# Minibinder design notes: Clavulina ricin B-type lectin domain

The site studied here poses a mixed chemical problem. Exposed strands offer greasy valine, isoleucine and leucine side chains, while the loops beside them present threonine, glutamine, serine, glycine and much open backbone. One acidic and one basic residue sit close by. A binder therefore has to cover small apolar patches without leaving the polar groups around them unsatisfied, and has to place its charges with care.

The target is a ricin B lectin domain-containing protein from Clavulina sp. PMI_390, possibly only one domain of it. The binder is an 82-residue helical minibinder. Structures and outcomes alike were computed, not measured: each effect came from comparing how favorably a prediction model judged the interfaces.

Target sequence: MASFSFDTTYSLIDGATGTVVAVYDGLLYNELPHEEDADQQWLLEDAGNGLSHIRSGGNSSLYIDAGADSQTQMPCTDQKWPWRIVKYQSDPSCLIVLTPGETRCMNLLDGNSNQGAKIVTHTVLGGHNQAWIFKATP

Starting binder sequence: QIAARVARFSEASRAPVRAFFELYEELVRQAPNVPPDGPFADKVQALPPEQRKEIERALEELLGQLDEEDFELFLDWQQSPQ

Predicted complex (target, then binder):
Amino acid sequence: MASFSFDTTYSLIDGATGTVVAVYDGLLYNELPHEEDADQQWLLEDAGNGLSHIRSGGNSSLYIDAGADSQTQMPCTDQKWPWRIVKYQSDPSCLIVLTPGETRCMNLLDGNSNQGAKIVTHTVLGGHNQAWIFKATP
Amino acid sequence: QIAARVARFSEASRAPVRAFFELYEELVRQAPNVPPDGPFADKVQALPPEQRKEIERALEELLGQLDEEDFELFLDWQQSPQ
């Protein structure tokens, strides 16, 4: 599995579009990359059992949350959601960010390359809009 | 070939995996605009909205039944050209 540093922030880059996960007003959107923007910086924490929490670099009390339902916009909340992060097998530079039951994953809605699109959980389709490059930020 | 694909899965998964592959192939066959080649995601995206929702629900239910090894096997198929 991919090896992460727990003392480094990461940009989460969508494999289909090259846009990144950002938080605005407690919700996740895609944006054009600005690596020094704290709203685009994420830290990984060990959640045990091969799982990770994903904490906001801009607000250490908030974590990426799966939300209530598939295809609703993912919030960033004080709930320490555990994620199973696995290789995207056909392109190992990318990772899939799965719920622990592996039924849903982090998904750029419709693969929309325009910034301000929603990041949602979605069933695992294997598309590149569900594949994410974790790039260490300076 | 569905039968050969199903045979690679554990015994416990074969019935639900077969049911899923049969549904998927039927929906793709019926749909007018699905590209003939390409990965699973592209085929599903091209389905009419009602059929896309049907396959997505069935997929989520299937994935929740697979153990780790079968899940990885399914992902490998899913990410391969169809």
């Amino acid at each position: 599995m991919a090896s992460f540093s727990f003392d480094t922030t990461y940009s989460l880059i969508d494999g289909a579009t090259g846009t990144v996960v950002a938080v605005y007003d407690g919700l996740l959107y895609n944006e054009l990359p600005h690596e020094e923007d704290a709203d685009q910086q994420w830290l990984l924490e060990d959640a045990g059992n091969g799982l990770s929490h994903i904490r906001s670099g801009g607000n250490s009390s908030l974590y990426i949350d799966a939300g209530a339902d598939s295809q609703t916009q993912m919030p960033c909340t004080d709930q320490k959601w555990p994620w199973r992060i696995v290789k995207y097998q056909s392109d190992p530079s990318c990772l899939i960010v799965l719920t622990p039951g592996e039924t849903r994953c982090m998904n750029l809605l419709d693969g929309n390359s325009n910034q301000g699109a929603k990041i949602v959980t979605h069933t695992v389709l294997g598309g590149h809009n569900q594949a994410w490059i974790f790039k260490a930020t300076p | 070939q569905i039968a050969a694909r199903v045979a690679r899965f554990s015994e416990a998964s074969r019935a639900p995996v077969r049911a899923f592959f049969e549904l998927y192939e039927e929906l793709v066959r019926q749909a007018p605009n699905v590209p003939p080649d390409g990965p699973f995601a592209d085929k599903v995206q091209a389905l009419p909205p009602e059929q896309r929702k049907e396959i997505e629900r069935a997929l989520e239910e299937l994935l929740g039944q697979l153990d780790e090894e079968d899940f990885e096997l399914f992902l490998d198929w899913q990410q391969s050209p169809q």

In the starting model, the binder's Phe40 and Ala41, at the beginning of helix 3, rested on the target's Leu125. From helix 4, the binder's Glu56 lay against the target's His122 and Thr123, Glu60 against Thr103, and Leu63 against Val124. From helix 5, the binder's Phe71 covered the target's Leu98 and Glu102. The backbones of binder residues Glu72 and Asp76 hydrogen-bonded to the target's Gln89. The side chain of the binder's Gln78 bonded to the target backbone at Val124 and Gly126, and that of Gln79 to the backbone at Gln89 and Ser90. This design was the first lead, and each candidate was built on the current lead.

Candidate 1. With Arg52→Gln + Phe71→Arg made, recognition of the target was predicted to deteriorate, so the lead stayed as it was. Residue 52, in helix 4 of the binder, had no steady contact with the target before or after. At position 71, on helix 5, the new arginine formed a salt bridge with the target's Glu102 but gave up the phenylalanine's contact with Leu98. The backbone bond from the binder's Glu72 to the target's Gln89 also disappeared. The lost apolar contact may have outweighed the new charge pair, though the two substitutions were not separated.

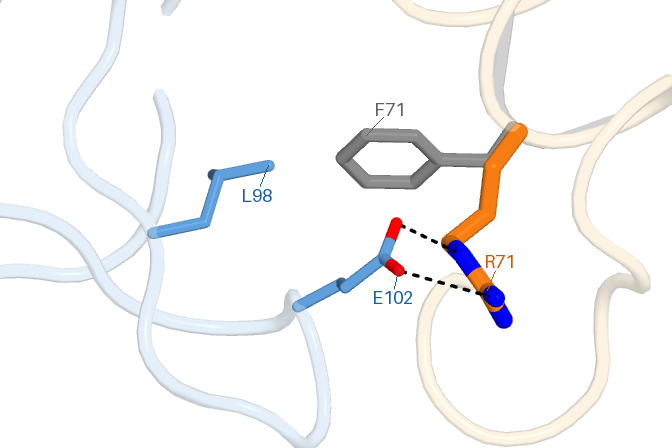
Phe71→Arg beside the target's Leu98 and Glu102, with the old side chain in gray, the new one in orange and the target's residues in blue. Each close-up shows one of several predicted models, with close polar atoms joined by dashes; the discussion ignores those that don't recur across predictions.

Candidate 2. Against the target, the Phe40→Pro + Phe71→Arg variant was predicted to perform far worse than the current lead, which was kept. The model could no longer place this binder reliably, so no contacts can be read from it. Before the change, the binder's Phe40 had lain on the target's Leu125. Proline is smaller and not aromatic, and probably could not cover that leucine as well. Because Phe71 changed too, the blame cannot be assigned firmly.

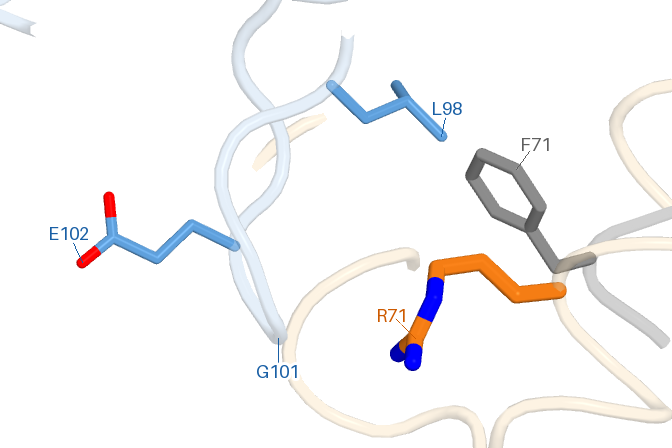
Phe71→Arg, with the target's Leu98, Gly101 and Glu102.

Candidate 3. Carrying Glu60→Gln + Gly64→Asn, the complex with the target was predicted to be far less stable than the current lead, and the substitutions were dropped. Both positions lie on the binder's helix 4. The new Gln60 hydrogen-bonded to the target's Thr123 and rested against it, where Glu60 had touched Thr103. Asn64 came only marginally near Thr103, much as Gly64 had. The binder's Leu59 and Leu63 gained contacts with the target's Thr123 and Thr103, while Glu56 lost its contact with Thr123. On paper this is a fair exchange, and the contacts do not explain so large a predicted loss.

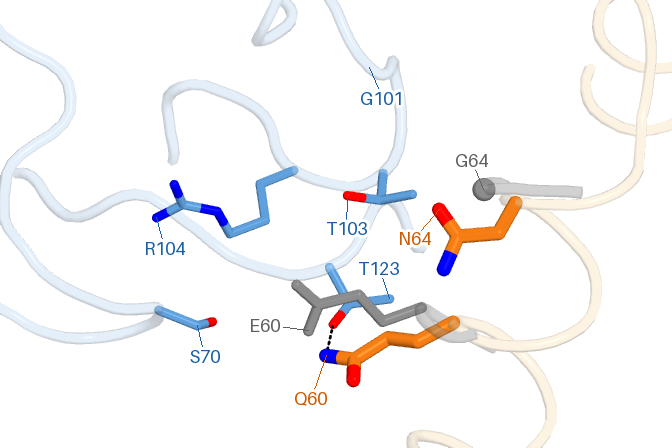
Glu60→Gln + Gly64→Asn, with the target's Ser70, Gly101, Thr103, Arg104 and Thr123.

Candidate 4. The Asp76→Glu + Gln79→Met variant was predicted to bind less well than the current lead, which remained in place. Both residues sit on the binder's helix 5. Met79 still lay against the target's Tyr88 and Gln89, but it lost the side-chain hydrogen bonds that Gln79 had made to the backbone of Gln89 and Ser90. Glu76 kept only a marginal approach to Gln89, without the earlier backbone bond. Methionine's side chain cannot replace glutamine's hydrogen bonds, which is a likely reason for the decline, although position 76 changed as well.

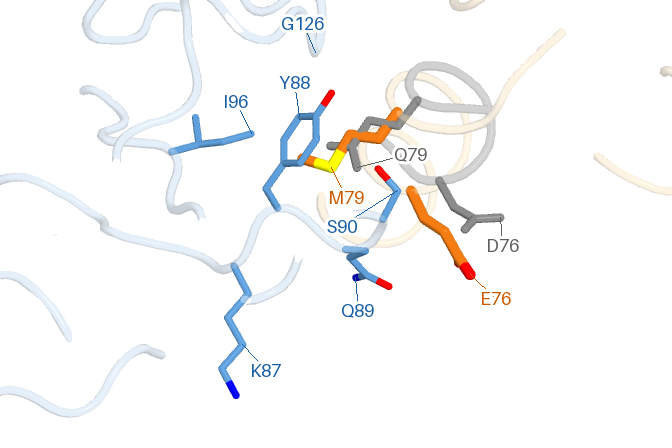
Asp76→Glu + Gln79→Met, with the target's Lys87, Tyr88, Gln89, Ser90, Ile96 and Gly126.

Candidate 5. With Glu56→Ile + Leu75→Arg made, recognition of the target was predicted to improve, and this variant became the current lead. On helix 5 of the binder, Leu75 had only grazed the target's Gln89, Ile96 and Val124; Arg75 hydrogen-bonded to Gln89 and lay along it. On helix 4, Ile56 touched the target's His122 and Thr123 more lightly than Glu56 had. The binder's Glu60 gained a hydrogen bond to Thr123 and a contact with Arg104. In exchange, the binder's Asp76 lost its backbone bond to Gln89, and Gln78 lost its contacts with Gly126. The long, polar arginine probably suited the polar Gln89 better than leucine did, but the share owed to Ile56 is unknown.

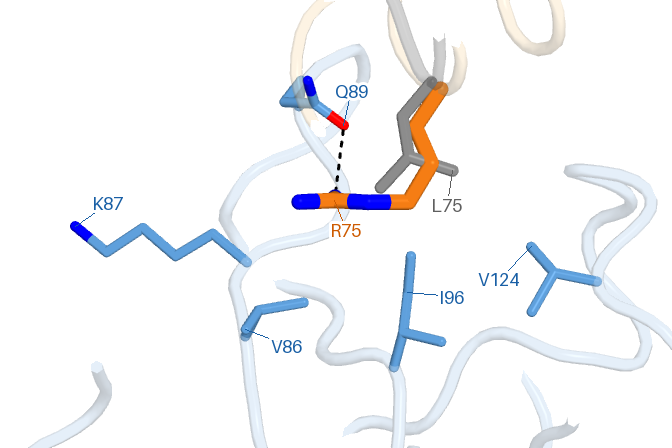
Leu75→Arg, with the target's Val86, Lys87, Gln89, Ile96 and Val124.

Candidate 6. Against the target, the Phe40→His + Gly64→Leu variant was predicted to perform far worse than the current lead, so neither substitution was kept. The binder had no dependable modelled position, and its new contacts cannot be described. Histidine is smaller and more polar than phenylalanine, which probably made it a poorer cover for the target's Leu125. The leucine at position 64, in place of a glycine close to the target's Thr103, may have contributed too.

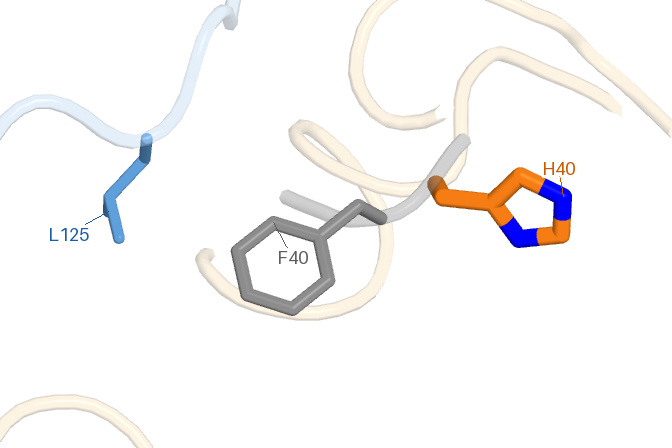
Phe40→His, with the target's Leu125.

Candidate 7. Carrying Leu63→Asn + Glu72→Asp, the complex with the target was predicted to be far less stable than the current lead, which was retained. On the binder's helix 4, Leu63 had touched the target's Thr103 and Val124; Asn63 kept the threonine but lost the valine. On helix 5, Asp72 no longer made the backbone bond to Gln89 that Glu72 had made. The binder's Phe71 also lost Leu98, while Arg75 no longer lay along Gln89 and gained a hydrogen bond to the backbone of Glu102. A polar asparagine is a poor partner for an apolar valine, which may account for part of the loss.

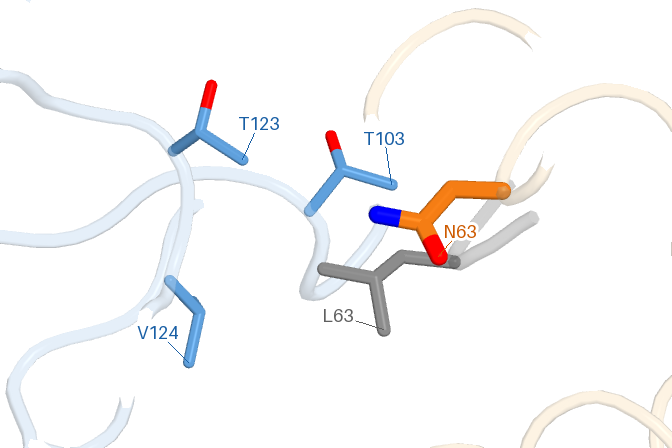
Leu63→Asn, with the target's Thr103, Thr123 and Val124.

Candidate 8. The Glu60→Ile + Phe71→Val variant was predicted to bind far less well than the current lead, which was kept. The binder was modelled in a different position on the target. Before, Glu60 had hydrogen-bonded to the target's Thr103 and Thr123 and lain against Arg104; Ile60 rested on Tyr24 and Tyr29 instead. Val71 had no steady contact, where Phe71 had covered Leu98 and Glu102. Isoleucine cannot offer the hydrogen bonds or charge of glutamate, which may have helped to release the original placement. The paired change leaves this uncertain.

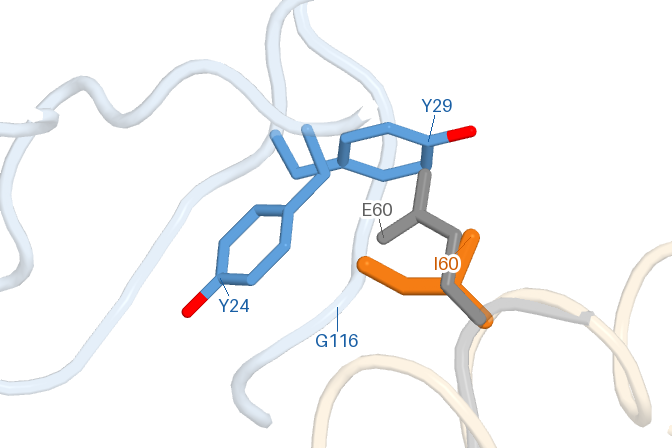
Glu60→Ile, with the old binder laid onto the new pose and the target's Tyr24, Tyr29 and Gly116 shown.

Candidate 9. With Gln45→Met made, recognition of the target was predicted to continue essentially unaltered, and the lead was not replaced. Position 45 lies on the binder's helix 3, where Gln45 had just reached the target's Leu125. Met45 made a fuller apolar contact with that leucine. The added contact brought no predicted gain, perhaps because the binder's Phe40 and Ala41 already covered Leu125.

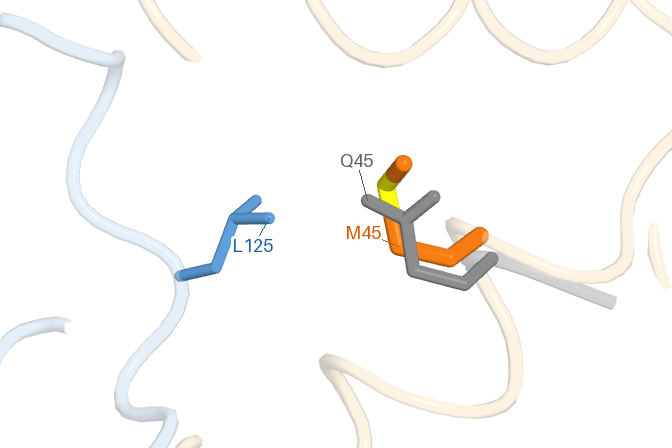
Gln45→Met, with the target's Leu125.

Candidate 10. Against the target, the Glu68→Asp + Asp76→Ser variant was predicted to perform about on par with the current lead, which stayed unchanged. On the binder's helix 5, both Glu68 and Asp68 placed a negative charge near the target's negative Glu102. Ser76, like Asp76, came only marginally close to Gln89. With the charge at 68 preserved and little contact at 76, there was probably not much to alter.

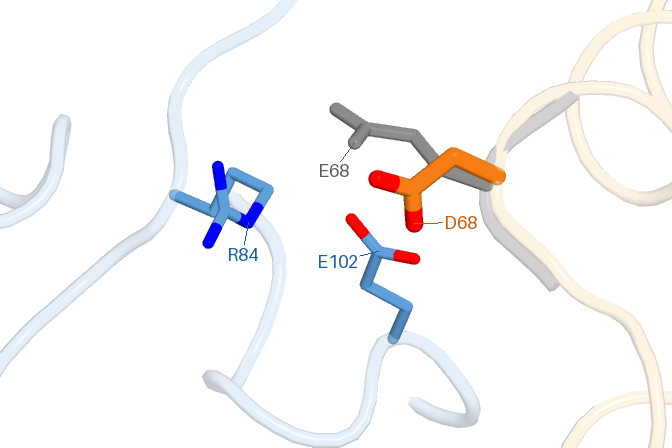
Glu68→Asp, with the target's Arg84 and Glu102.

Candidate 11. Carrying Asp76→Glu, the complex with the target was predicted to be about as stable as the current lead, which was kept. On the binder's helix 5, Glu76 had the same slight approach to the target's Gln89 as Asp76, and the same charge. This single change casts light on candidate 4, which had joined it to Gln79→Met: the methionine was probably the more harmful partner there, with the caveat that the surrounding design had since changed.

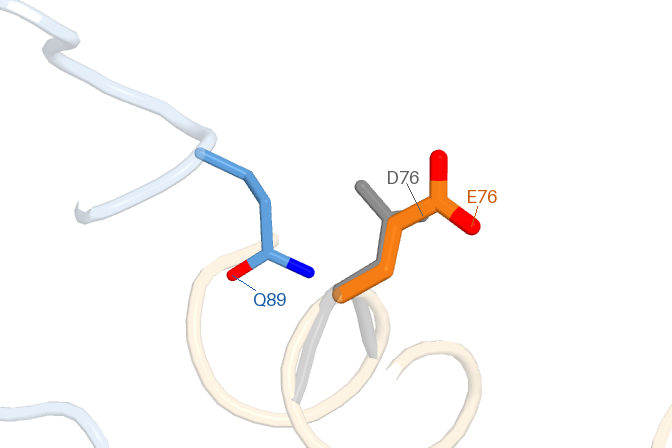
Asp76→Glu, with the target's Gln89.

Candidate 12. The Pro39→Asn variant was predicted to bind better than the current lead, and it took over as the new lead. Position 39 is in the loop just before the binder's helix 3, where Pro39 had made no steady contact. The side chain of Asn39 hydrogen-bonded to the target's backbone at Gly126. Elsewhere, the binder's Arg75 no longer lay along Gln89 but formed a salt bridge with Glu102, and the backbone of Gln79 bonded to Ser90. The binder's Glu60 and Phe71 lost their contacts with Arg104 and Leu98. Asparagine's polar side chain could satisfy exposed backbone that proline's could not, which is a plausible source of the gain.

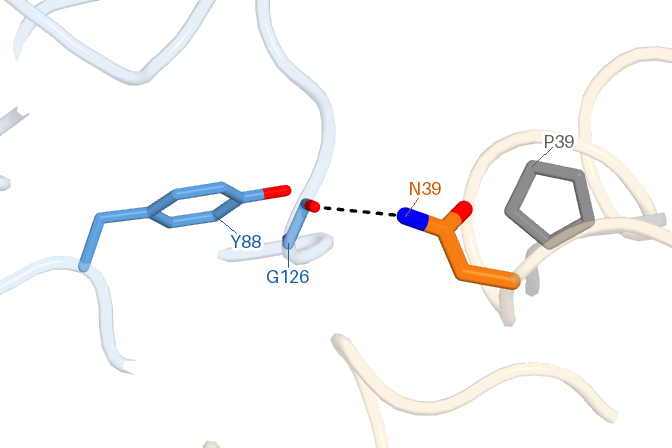
Pro39→Asn, with the target's Tyr88 and Gly126.

Candidate 13. With Leu59→Thr + Phe71→Arg made, recognition of the target was predicted to improve, and the variant became the current lead. On the binder's helix 4, Thr59 kept the contact with the target's Thr123 that Leu59 had made. On helix 5, Arg71 stayed against Glu102 and added a salt bridge. The binder's Ile56 now sat more firmly on His122 and Thr123, and Glu60 regained Arg104. Phe71→Arg had accompanied a predicted loss in candidate 1, but there it sacrificed a contact with Leu98; in this lead that contact was already gone, so the opposite charge may have come at less cost. The contribution of Thr59 was not isolated.

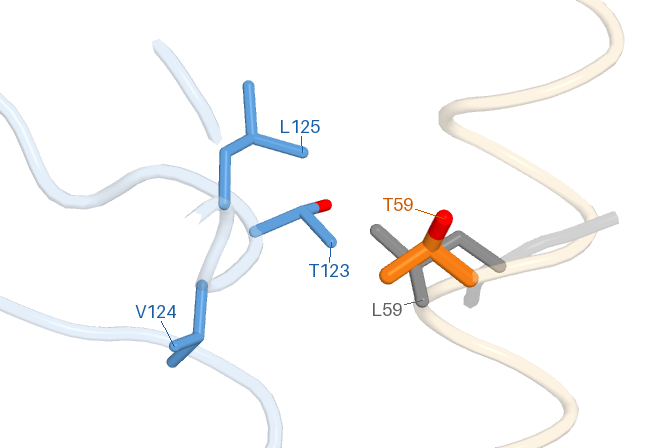
Leu59→Thr, with the target's Thr123, Val124 and Leu125.

Candidate 14. Against the target, the Ala41→Ser + Glu60→Ala variant was predicted to perform far worse than the current lead, which was retained. The binder shifted to a different modelled position. On helix 4, Glu60 had formed a salt bridge with the target's Arg104 and a hydrogen bond to Thr123; Ala60 lay near Tyr29 and Lys118, with a backbone bond to Gly116. On helix 3, residue 41 exchanged its backbone bond and contact with Leu125 for a backbone bond to Gln115. Alanine has neither the charge nor the reach to replace glutamate's side-chain bonds, a likely factor in the shift, though Ser41 may have played a part.

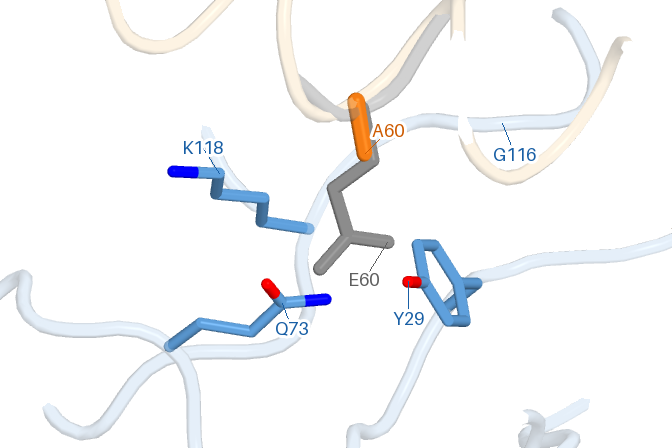
Glu60→Ala, with the old binder laid onto the new pose and the target's Tyr29, Gln73, Gly116 and Lys118 shown.

Candidate 15. Carrying Glu68→Arg, the complex with the target was predicted to be about as stable as the current lead, which stayed in place. Arg68, on the binder's helix 5, replaced a like-charge approach to the target's Glu102 with a salt bridge. It also lay against the target's Arg84, bringing two positive charges together. The new attraction and the new repulsion may roughly have cancelled.

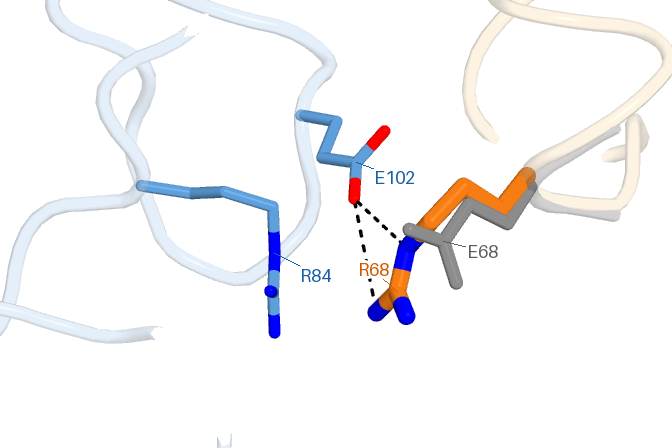
Glu68→Arg, with the target's Arg84 and Glu102.

Candidate 16. The Leu63→Tyr + Gln78→Lys variant was predicted to bind far less well than the current lead, and it was not adopted. On the binder's helix 4, Tyr63 lost Leu63's contacts with the target's Thr103 and Val124 and lay against Glu102 instead. The binder's Arg71 lost its salt bridge with that same glutamate. On helix 5, Lys78 still bonded to the backbone of Val124 and touched Leu125, as Gln78 had. The bulkier tyrosine probably did not fit where leucine had, but the lysine cannot be ruled out as a contributor.

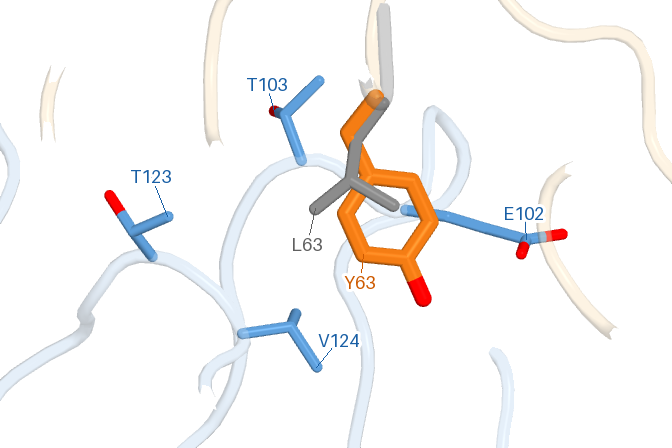
Leu63→Tyr, with the target's Glu102, Thr103, Thr123 and Val124.

The best design overall was therefore the lead set by candidate 13. It carries Pro39→Asn + Glu56→Ile + Leu59→Thr + Phe71→Arg + Leu75→Arg, and its predicted binding is far better than that of the starting design.

Final binder sequence: QIAARVARFSEASRAPVRAFFELYEELVRQAPNVPPDGNFADKVQALPPEQRKEIIRATEELLGQLDEEDRELFRDWQQSPQ

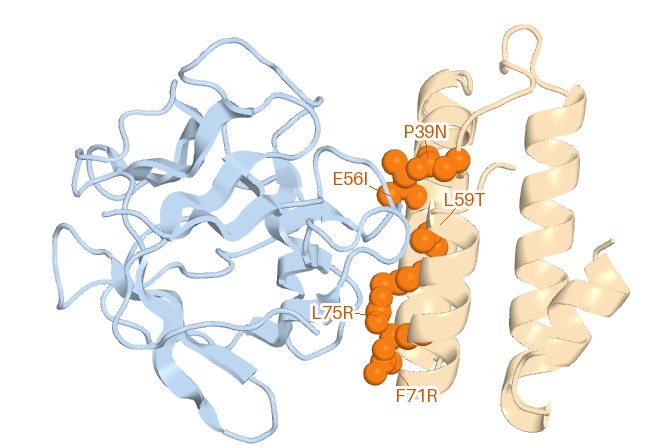
The whole final complex, with the target in pale blue, the binder in pale orange and the side chains that differ from the start as orange spheres.

## What this target wants from a binder

The predictions favor a small apolar core surrounded by well-placed polar groups. The binder's Phe40 and Ala41 cover the target's Leu125, and Leu63 covers Val124 beside Thr103. Position 40 appears to need a large apolar side chain, and position 63 a mid-sized one; proline or histidine at 40, and asparagine or tyrosine at 63, all accompanied large predicted losses. Each of those changes came with another, so these are strong hints and not proof.

Position 60 favors glutamate, which can pair with the target's Arg104 and hydrogen-bond to Thr123. Glutamine, isoleucine and alanine there all went with large predicted losses, again always in company. Near the target's Glu102, arginine at 71 and 75 suits the final design, although arginine at 71 did not help in the earlier setting. Position 68 tolerated either charge.

The open loop backbone rewards side chains that can hydrogen-bond. Asparagine at 39, reaching Gly126, has the clearest support because it was tested alone. Glutamine at 79, reaching Gln89 and Ser90, is probably worth keeping. Extra grease over Leu125 from position 45 and small changes at 76 offered little. What the predictions advise against is trimming the apolar contacts at 40 and 63, removing the glutamate at 60, or judging a substitution by its new contacts alone, since several variants gained contacts and were still predicted to bind less well.